The target is the FdxN element excision controlling factor protein from Leptolyngbya sp. NIES-2104.

Target sequence: MSDRRYRNIILGVLQEIVARFQSTDSVRTVPVFDEAHNQYQILEIGWDESGNRIFQPIIHLELLEGKIWIQENVTDIDLAKELLEWDVDASDIVLGLHSPSLRRFSEYAID

Starting minibinder sequence: MSELEEAKEEVKREGPKRGPYNKRLLMGFEVAEKEGLSEDLETALIYLAVESQGMPDEEFNEKVKEIVKKA

Folding the sequences together gives this model.
Amino acid sequence: MSDRRYRNIILGVLQEIVARFQSTDSVRTVPVFDEAHNQYQILEIGWDESGNRIFQPIIHLELLEGKIWIQENVTDIDLAKELLEWDVDASDIVLGLHSPSLRRFSEYAID
Amino acid sequence: MSELEEAKEEVKREGPKRGPYNKRLLMGFEVAEKEGLSEDLETALIYLAVESQGMPDEEFNEKVKEIVKKA
């Protein structure tokens, strides 16, 4: 029940972001959405102007036991705030990119 | 040891290369020491850094200044 709603929210938010960061001549923004395992990431793939390899997740969300885990975010988008605006409870958001000891210093869930 | 002290030791041990958020946490500890901030204001800087994913640096720095101003 909450899993289905949260899945739809994740998909909507990430699809909007993918449209915002659409591929350029040298760098592609690639969604990788695995609904069966509740793993949702956006990759950047390509080469920068200096010839360096670009291959990284810029966002990774997981839906685990009814909670949305923010596992990676290297963008300037406040994903937690976006989720709150879609009426996700703060107690269902986990800043997975921080250790459990650091998660205690936020309004979001520790796990 | 307090939760604050445990968190600070962990971040200092990991260093700035762990990720951009460790840089922000370390900056917060340094600002708190330099400005002589209370434990409450240092904790506010830690909350800010932990919740700052997606926040541009300019906005983060402005919010740090706001907290320091309360000292």
């Amino acid at each position: 029940m909450s899993d289905r709603r949260y899945r739809n929210i994740i998909l909507g938010v990430l699809q909007e972001i993918v449209a915002r960061f659409q591929s350029t001549d040298s760098v592609r923004t690639v969604p990788v959405f695995d609904e069966a395992h509740n793993q949702y990431q956006i990759l950047e793939i390509g080469w920068d102007e200096s010839g360096n390899r670009i291959f990284q997740p810029i966002i990774h969300l997981e839906l685990l036991e009814g909670k949305i885990w923010i596992q990676e975010n290297v963008t300037d988008i406040d994903l937690a705030k976006e989720l709150l605006e879609w009426d996700v409870d703060a107690s269902d958001i986990v800043l997975g990119l921080h250790s459990p000891s650091l998660r205690r210093f936020s309004e979001y869930a520790i796990d | 040891m307090s939760e604050l002290e445990e968190a600070k030791e962990e971040v200092k041990r990991e260093g700035p290369k762990r990720g951009p958020y460790n840089k922000r946490l370390l900056m917060g500890f340094e600002v708190a020491e330099k400005e002589g901030l209370s434990e409450d204001l240092e904790t506010a800087l830690i909350y800010l850094a932990v919740e700052s994913q997606g926040m541009p640096d300019e906005e983060f720095n402005e919010k740090v200044k706001e907290i320091v101003k309360k000292a």

All structures and binding outcomes here are computed predictions, and none comes from an experiment.

Does A7M/Y21L/Q53L/G54N make the starting design a better or a worse binder?

Prediction: A far worse binder, with no reliable bound structure. In the starting design, binder Tyr21 hydrogen-bonds to the backbone of target Asn73, and binder Gln53 to target Asn73 and Asp78. Leucine side chains cannot make these bonds, which may explain the loss, though enlarging binder Ala7 and Gly54 could also contribute. The starting design remains the baseline.

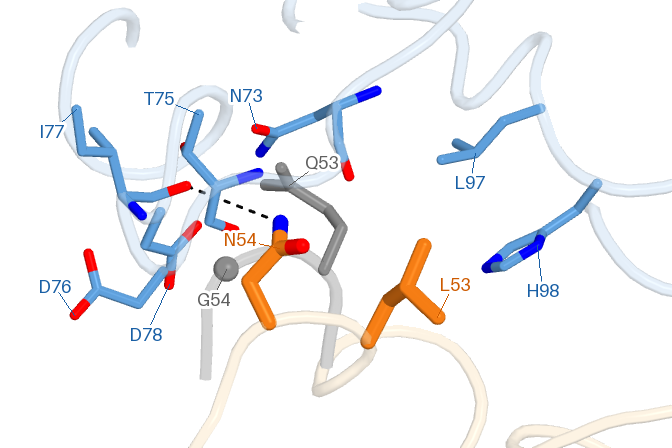
Q53L/G54N is shown near target Asn73, Asp76 and Asp78, with old side chains gray, new ones orange and target residues blue. These views use one predicted model apiece and draw its polar contacts as dashes; the description keeps to bonds found in a majority of the models.

Does G19N weaken the interaction between the binder and the target?

Prediction: No, the interaction tightens. Gly19, in a binder loop, has no lasting contact, whereas asparagine grazes target Leu97. Nearby, binder Tyr21 gains a hydrogen bond to target Glu72 and stops resting against target His98. Replacing a flexible glycine may steady the loop. G19N enters the baseline.

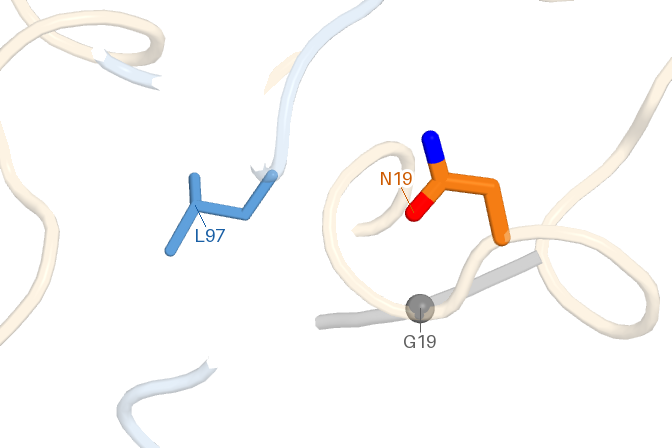
G19N is shown beside target Leu97.

Does N22K compromise recognition of the target?

Prediction: Yes, severely, and no dependable complex emerges. Asn22, in the binder's second helix, only brushes target Leu102, so its contacts do not explain why lysine costs so much.

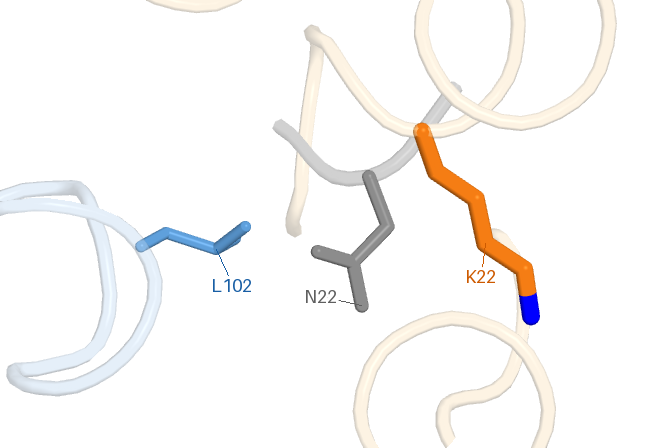
N22K is shown with target Leu102.

Suppose E3V/I46E/Y47I/P56S is introduced into the binder. What happens to its binding?

Prediction: It probably weakens greatly, and the binder's placement becomes uncertain. In the baseline, binder Glu3 forms a salt bridge with target Arg104, while Ile46 and Tyr47 of the binder's third helix lie against target Phe105. Losing the charge pair and putting a carboxylate beside that ring are plausible costs, but neither is tested alone.

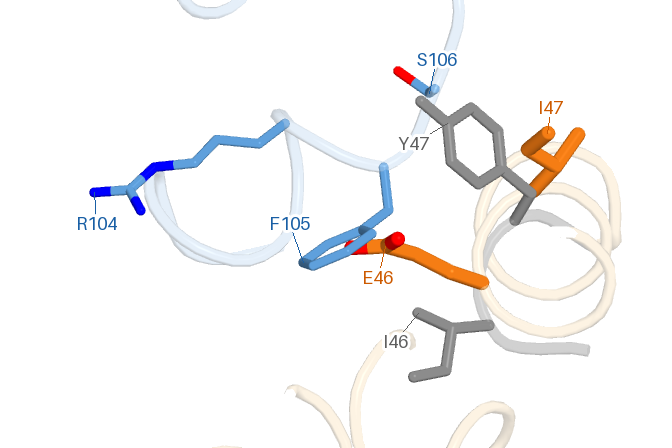
I46E/Y47I is overlaid on the baseline pose near target Arg104, Phe105 and Ser106.

Is the binder better or worse with L4Q/N19Q/Q53L/P56F?

Prediction: Much worse, without a trustworthy bound arrangement. Binder Leu4, Asn19 and Pro56 only skim the target, whereas binder Gln53 hydrogen-bonds to target Asn73 and Asp78. Removing its amide is again a suspect, although this design also replaces the helpful Asn19.

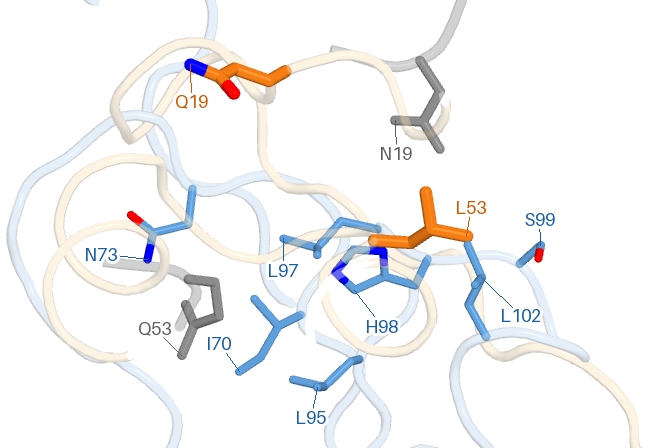
N19Q/Q53L is overlaid on the baseline pose near target Asn73, Leu95 and Leu97.

Does E10D loosen the binder's hold on the target?

Prediction: No, the interaction is essentially unaffected. Glu10, in the binder's first helix, hydrogen-bonds to target Ser99 and Ser101. The shorter aspartate keeps the charge and the Ser101 bond, which appears sufficient. Binder Gln53 also loses its hydrogen bonds at no evident cost, so those bonds may not be essential. The baseline keeps Glu10.

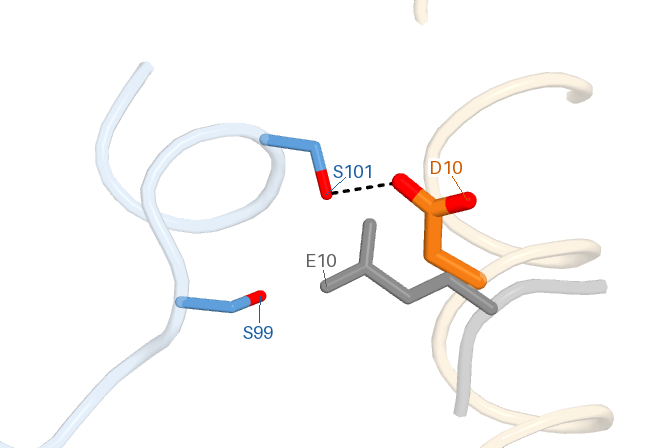
E10D is shown with target Ser99 and Ser101.

Does E14V/Y21K/E51N/Q53S impair recognition of the target?

Prediction: Yes, recognition suffers. Binder Lys21 forms a salt bridge with target Glu72 and still meets Leu97, but lacks tyrosine's bond to the target's Asn73 backbone. Binder Asn51 gives up contact with target Tyr108, and binder Ser53 reaches target Asn73 but not Asp78 or Leu97. Binder position 14 stays out of contact. The new charge pair seems not to repay the combined losses.

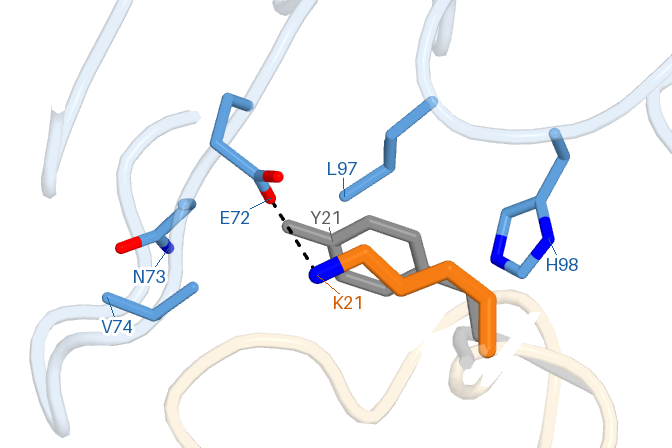
Y21K is shown with target Glu72, Asn73 and Leu97.

Suppose the binder carries E6L/E10K/L25R/Y47I. How does its binding respond?

Prediction: It probably weakens sharply, leaving no credible complex. Arginine brings charge to where binder Leu25 meets the hydrophobic target Leu102, and lysine replaces an acceptor of hydrogen bonds from target Ser99 and Ser101. Either could hurt, as could removing binder Tyr47 from target Phe105.

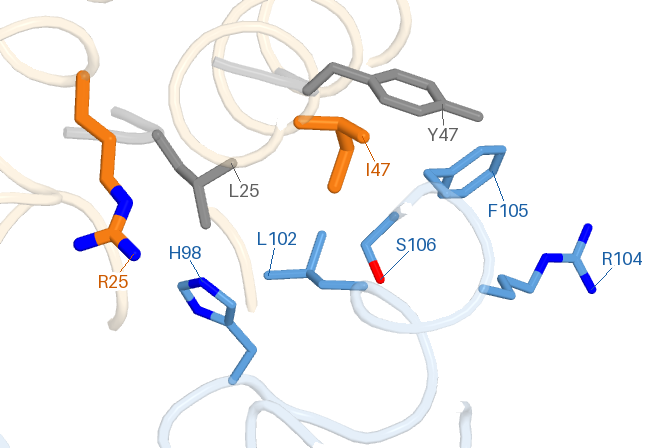
L25R/Y47I is shown near target Leu102, Phe105 and Ser106.

Does Y47K turn the baseline into a better or a worse binder?

Prediction: Neither; it stays comparable. Binder Tyr47 lies against target Phe105 and Ser106. Lysine keeps the Phe105 contact, presumably through its hydrocarbon stem, and adds a salt bridge to target Glu107. Meanwhile, Phe105 gains contact with binder Leu4 and loses it with binder Val50. These trades appear to cancel, and the baseline keeps Tyr47.

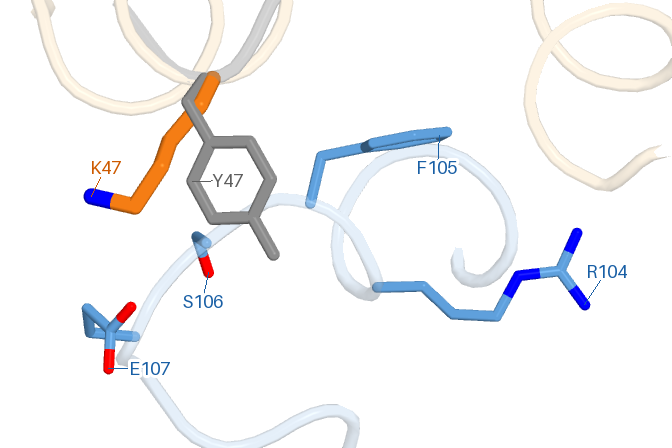
Y47K is shown with target Phe105, Ser106 and Glu107.

Does Y21R weaken the interaction with the target?

Prediction: Yes, it weakens the interaction. In the binder's second helix, arginine preserves the bond to the target's Asn73 backbone and the Leu97 contact, adds packing against target His98, and forms a salt bridge with target Glu72. These contacts do not explain the decline. Perhaps a rigid ring fits here better than a flexible, charged chain.

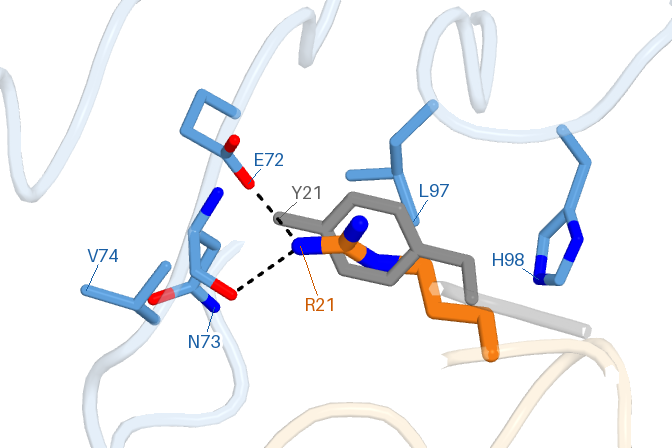
Y21R is shown among target Glu72, Asn73, Leu97 and His98.

Does E6K/E10D/I46V/E51D compromise recognition of the target?

Prediction: No, recognition improves. Binder position 6 stays out of contact, Asp10 keeps the bond to target Ser101, and binder Val46 still meets target Phe105. Binder Asp51 merely grazes target Tyr108, giving up glutamate's contacts with target Ser106 and Glu107, and binder Gln53 loses its bond to target Asp78. However, binder Ala7 and Val50 now pack against target Leu102. Shorter side chains may let the helices settle more snugly, though no single change can take the credit. All four enter the baseline.

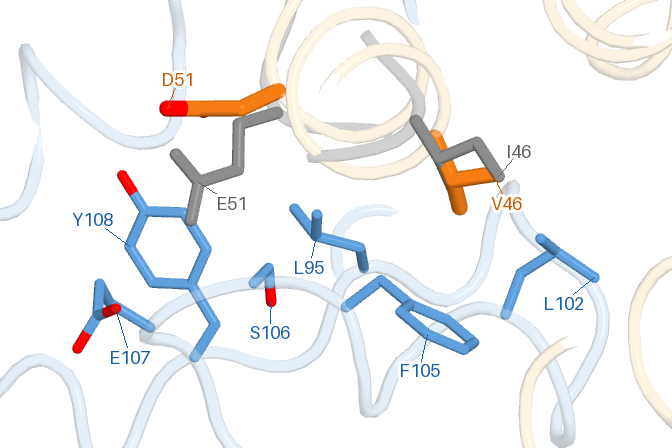
I46V/E51D is shown near target Leu102, Phe105 and Tyr108.

What happens to binding if E3Q/D10Y/E14K/Q53A is introduced?

Prediction: It probably falls steeply, with no reliable docking. Glutamine cannot keep binder Glu3's salt bridge to target Arg104, tyrosine puts bulk where binder Asp10 bonds to target Ser101, and alanine removes the amide that reaches target Asn73. The damage may be shared among these polar sites.

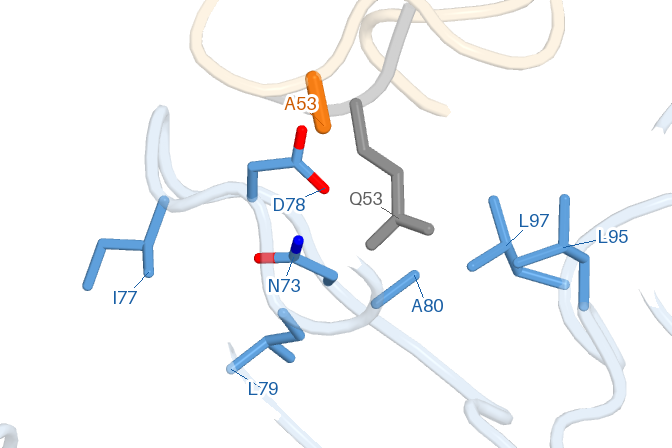
Q53A is shown near target Asn73, Asp78 and Leu97.

Does N22K, applied to the present baseline, give a better or a worse binder?

Prediction: A far worse binder. Neither asparagine nor lysine holds a target contact here, yet binder Tyr21 loses its hydrogen bonds to target Glu72 and Asn73, and the backbone of binder Val50 loses its bond to target His98. Lysine seems to act indirectly, perhaps by shifting how the binder's helices sit.

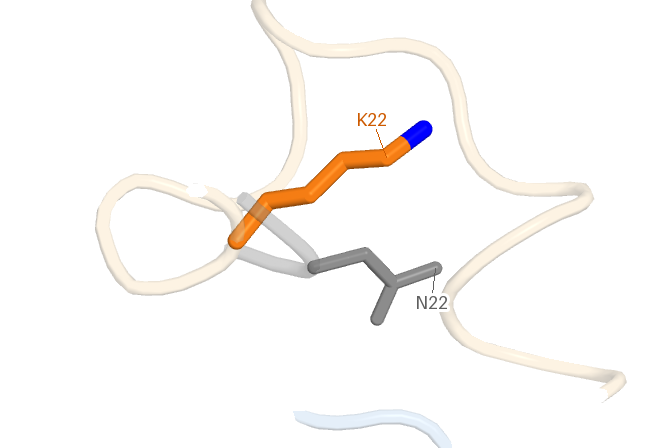
N22K is shown with no target residue near enough to draw.

Does N19P/G28A/V31I/K69E weaken the interaction?

Prediction: Yes, drastically, and no convincing complex forms. Binder Asn19 lightly touches target Leu97 and Ser99, while the other changed positions have no lasting target contact, so the interface explains little. Proline may distort the loop, or larger residues in the second helix may disturb the binder's fold.

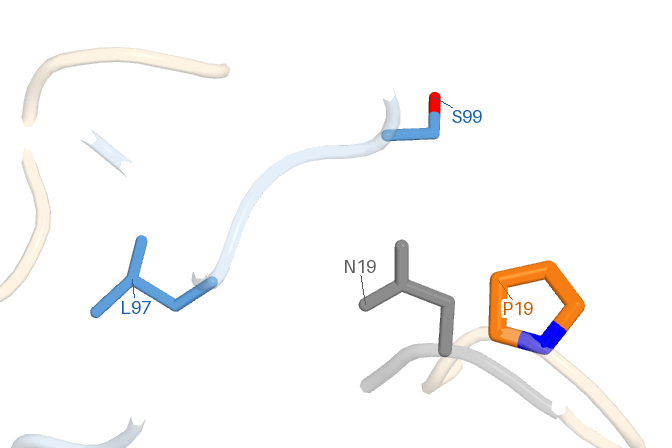
N19P is overlaid on the baseline pose beside target Leu97 and Ser99.

Is recognition of the target compromised by L4F/V11S/D51A/Q53N?

Prediction: Yes, heavily, and the binder has no well-defined placement. Serine replaces the hydrophobic binder Val11 against target Leu102, and asparagine shortens the side chain that bonds to target Asn73. Both are plausible costs, inseparable here from the changes at the lightly engaged binder Leu4 and Asp51.

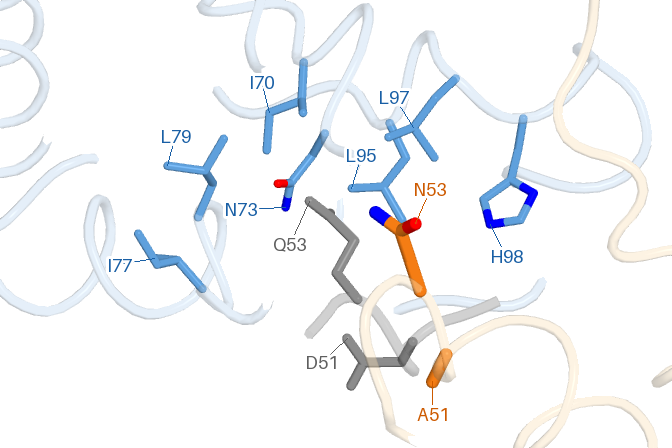
D51A/Q53N is overlaid on the baseline pose near target Asn73, Leu97 and His98.

Suppose E3D/L4M/V50F/D51A is introduced. What becomes of binding?

Prediction: It probably weakens greatly. Binder Asp3 keeps the salt bridge to target Arg104, binder Met4 rests on target Phe105, and binder Phe50 adds target Ser106 to valine's contacts. However, binder Ala51 disengages, binder Val11 leaves target Leu102, and binder Tyr21 loses its bond to target Glu72. The bulky ring may push the interface out of register, though it is not tested alone.

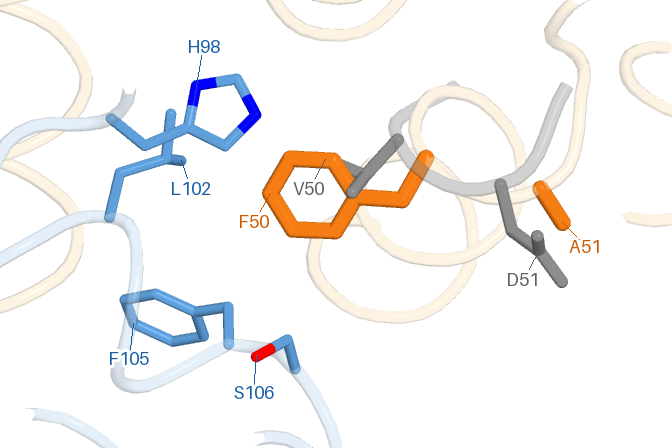
V50F/D51A is shown near target His98, Leu102, Phe105 and Ser106, with the old binder overlaid on the new pose.

Which design comes out best overall?

The design carrying E6K/E10D/G19N/I46V/E51D does, and it is predicted to bind far better than the start, with a confidently modelled interface.

Final sequence: MSELEKAKEDVKREGPKRNPYNKRLLMGFEVAEKEGLSEDLETALVYLAVDSQGMPDEEFNEKVKEIVKKA

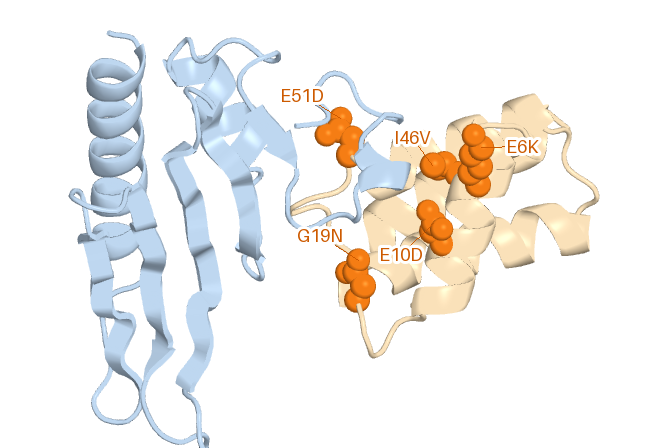
The whole final complex is shown with the target pale blue, the binder pale orange and side chains that differ from the start as orange spheres.

What does this target want from a binder?

The predictions favor compact, largely hydrophobic side chains around target Leu102 and Phe105, supplied by binder Ala7, Val11, Leu25, Thr43, Val46 and Val50, whose backbone also bonds to target His98. Binder position 47 accepts tyrosine or lysine against Phe105.

Around that patch, they favor an acid at binder position 3 for target Arg104, either acid at binder position 10 for target Ser101, and binder Gln53 near target Asn73, although position 53 is never varied alone. Binder Tyr21 combines packing on target Leu97 with hydrogen bonds to Glu72 and the Asn73 backbone, and asparagine outperforms glycine at nearby binder position 19.

The clearest changes to avoid are N22K and Y21R. Designs with several changes also suggest avoiding charge at binder positions 25 and 46, polarity at 11, and bulk at 50. Overall, a snug fit appears to matter more to predicted binding than added salt bridges or larger side chains.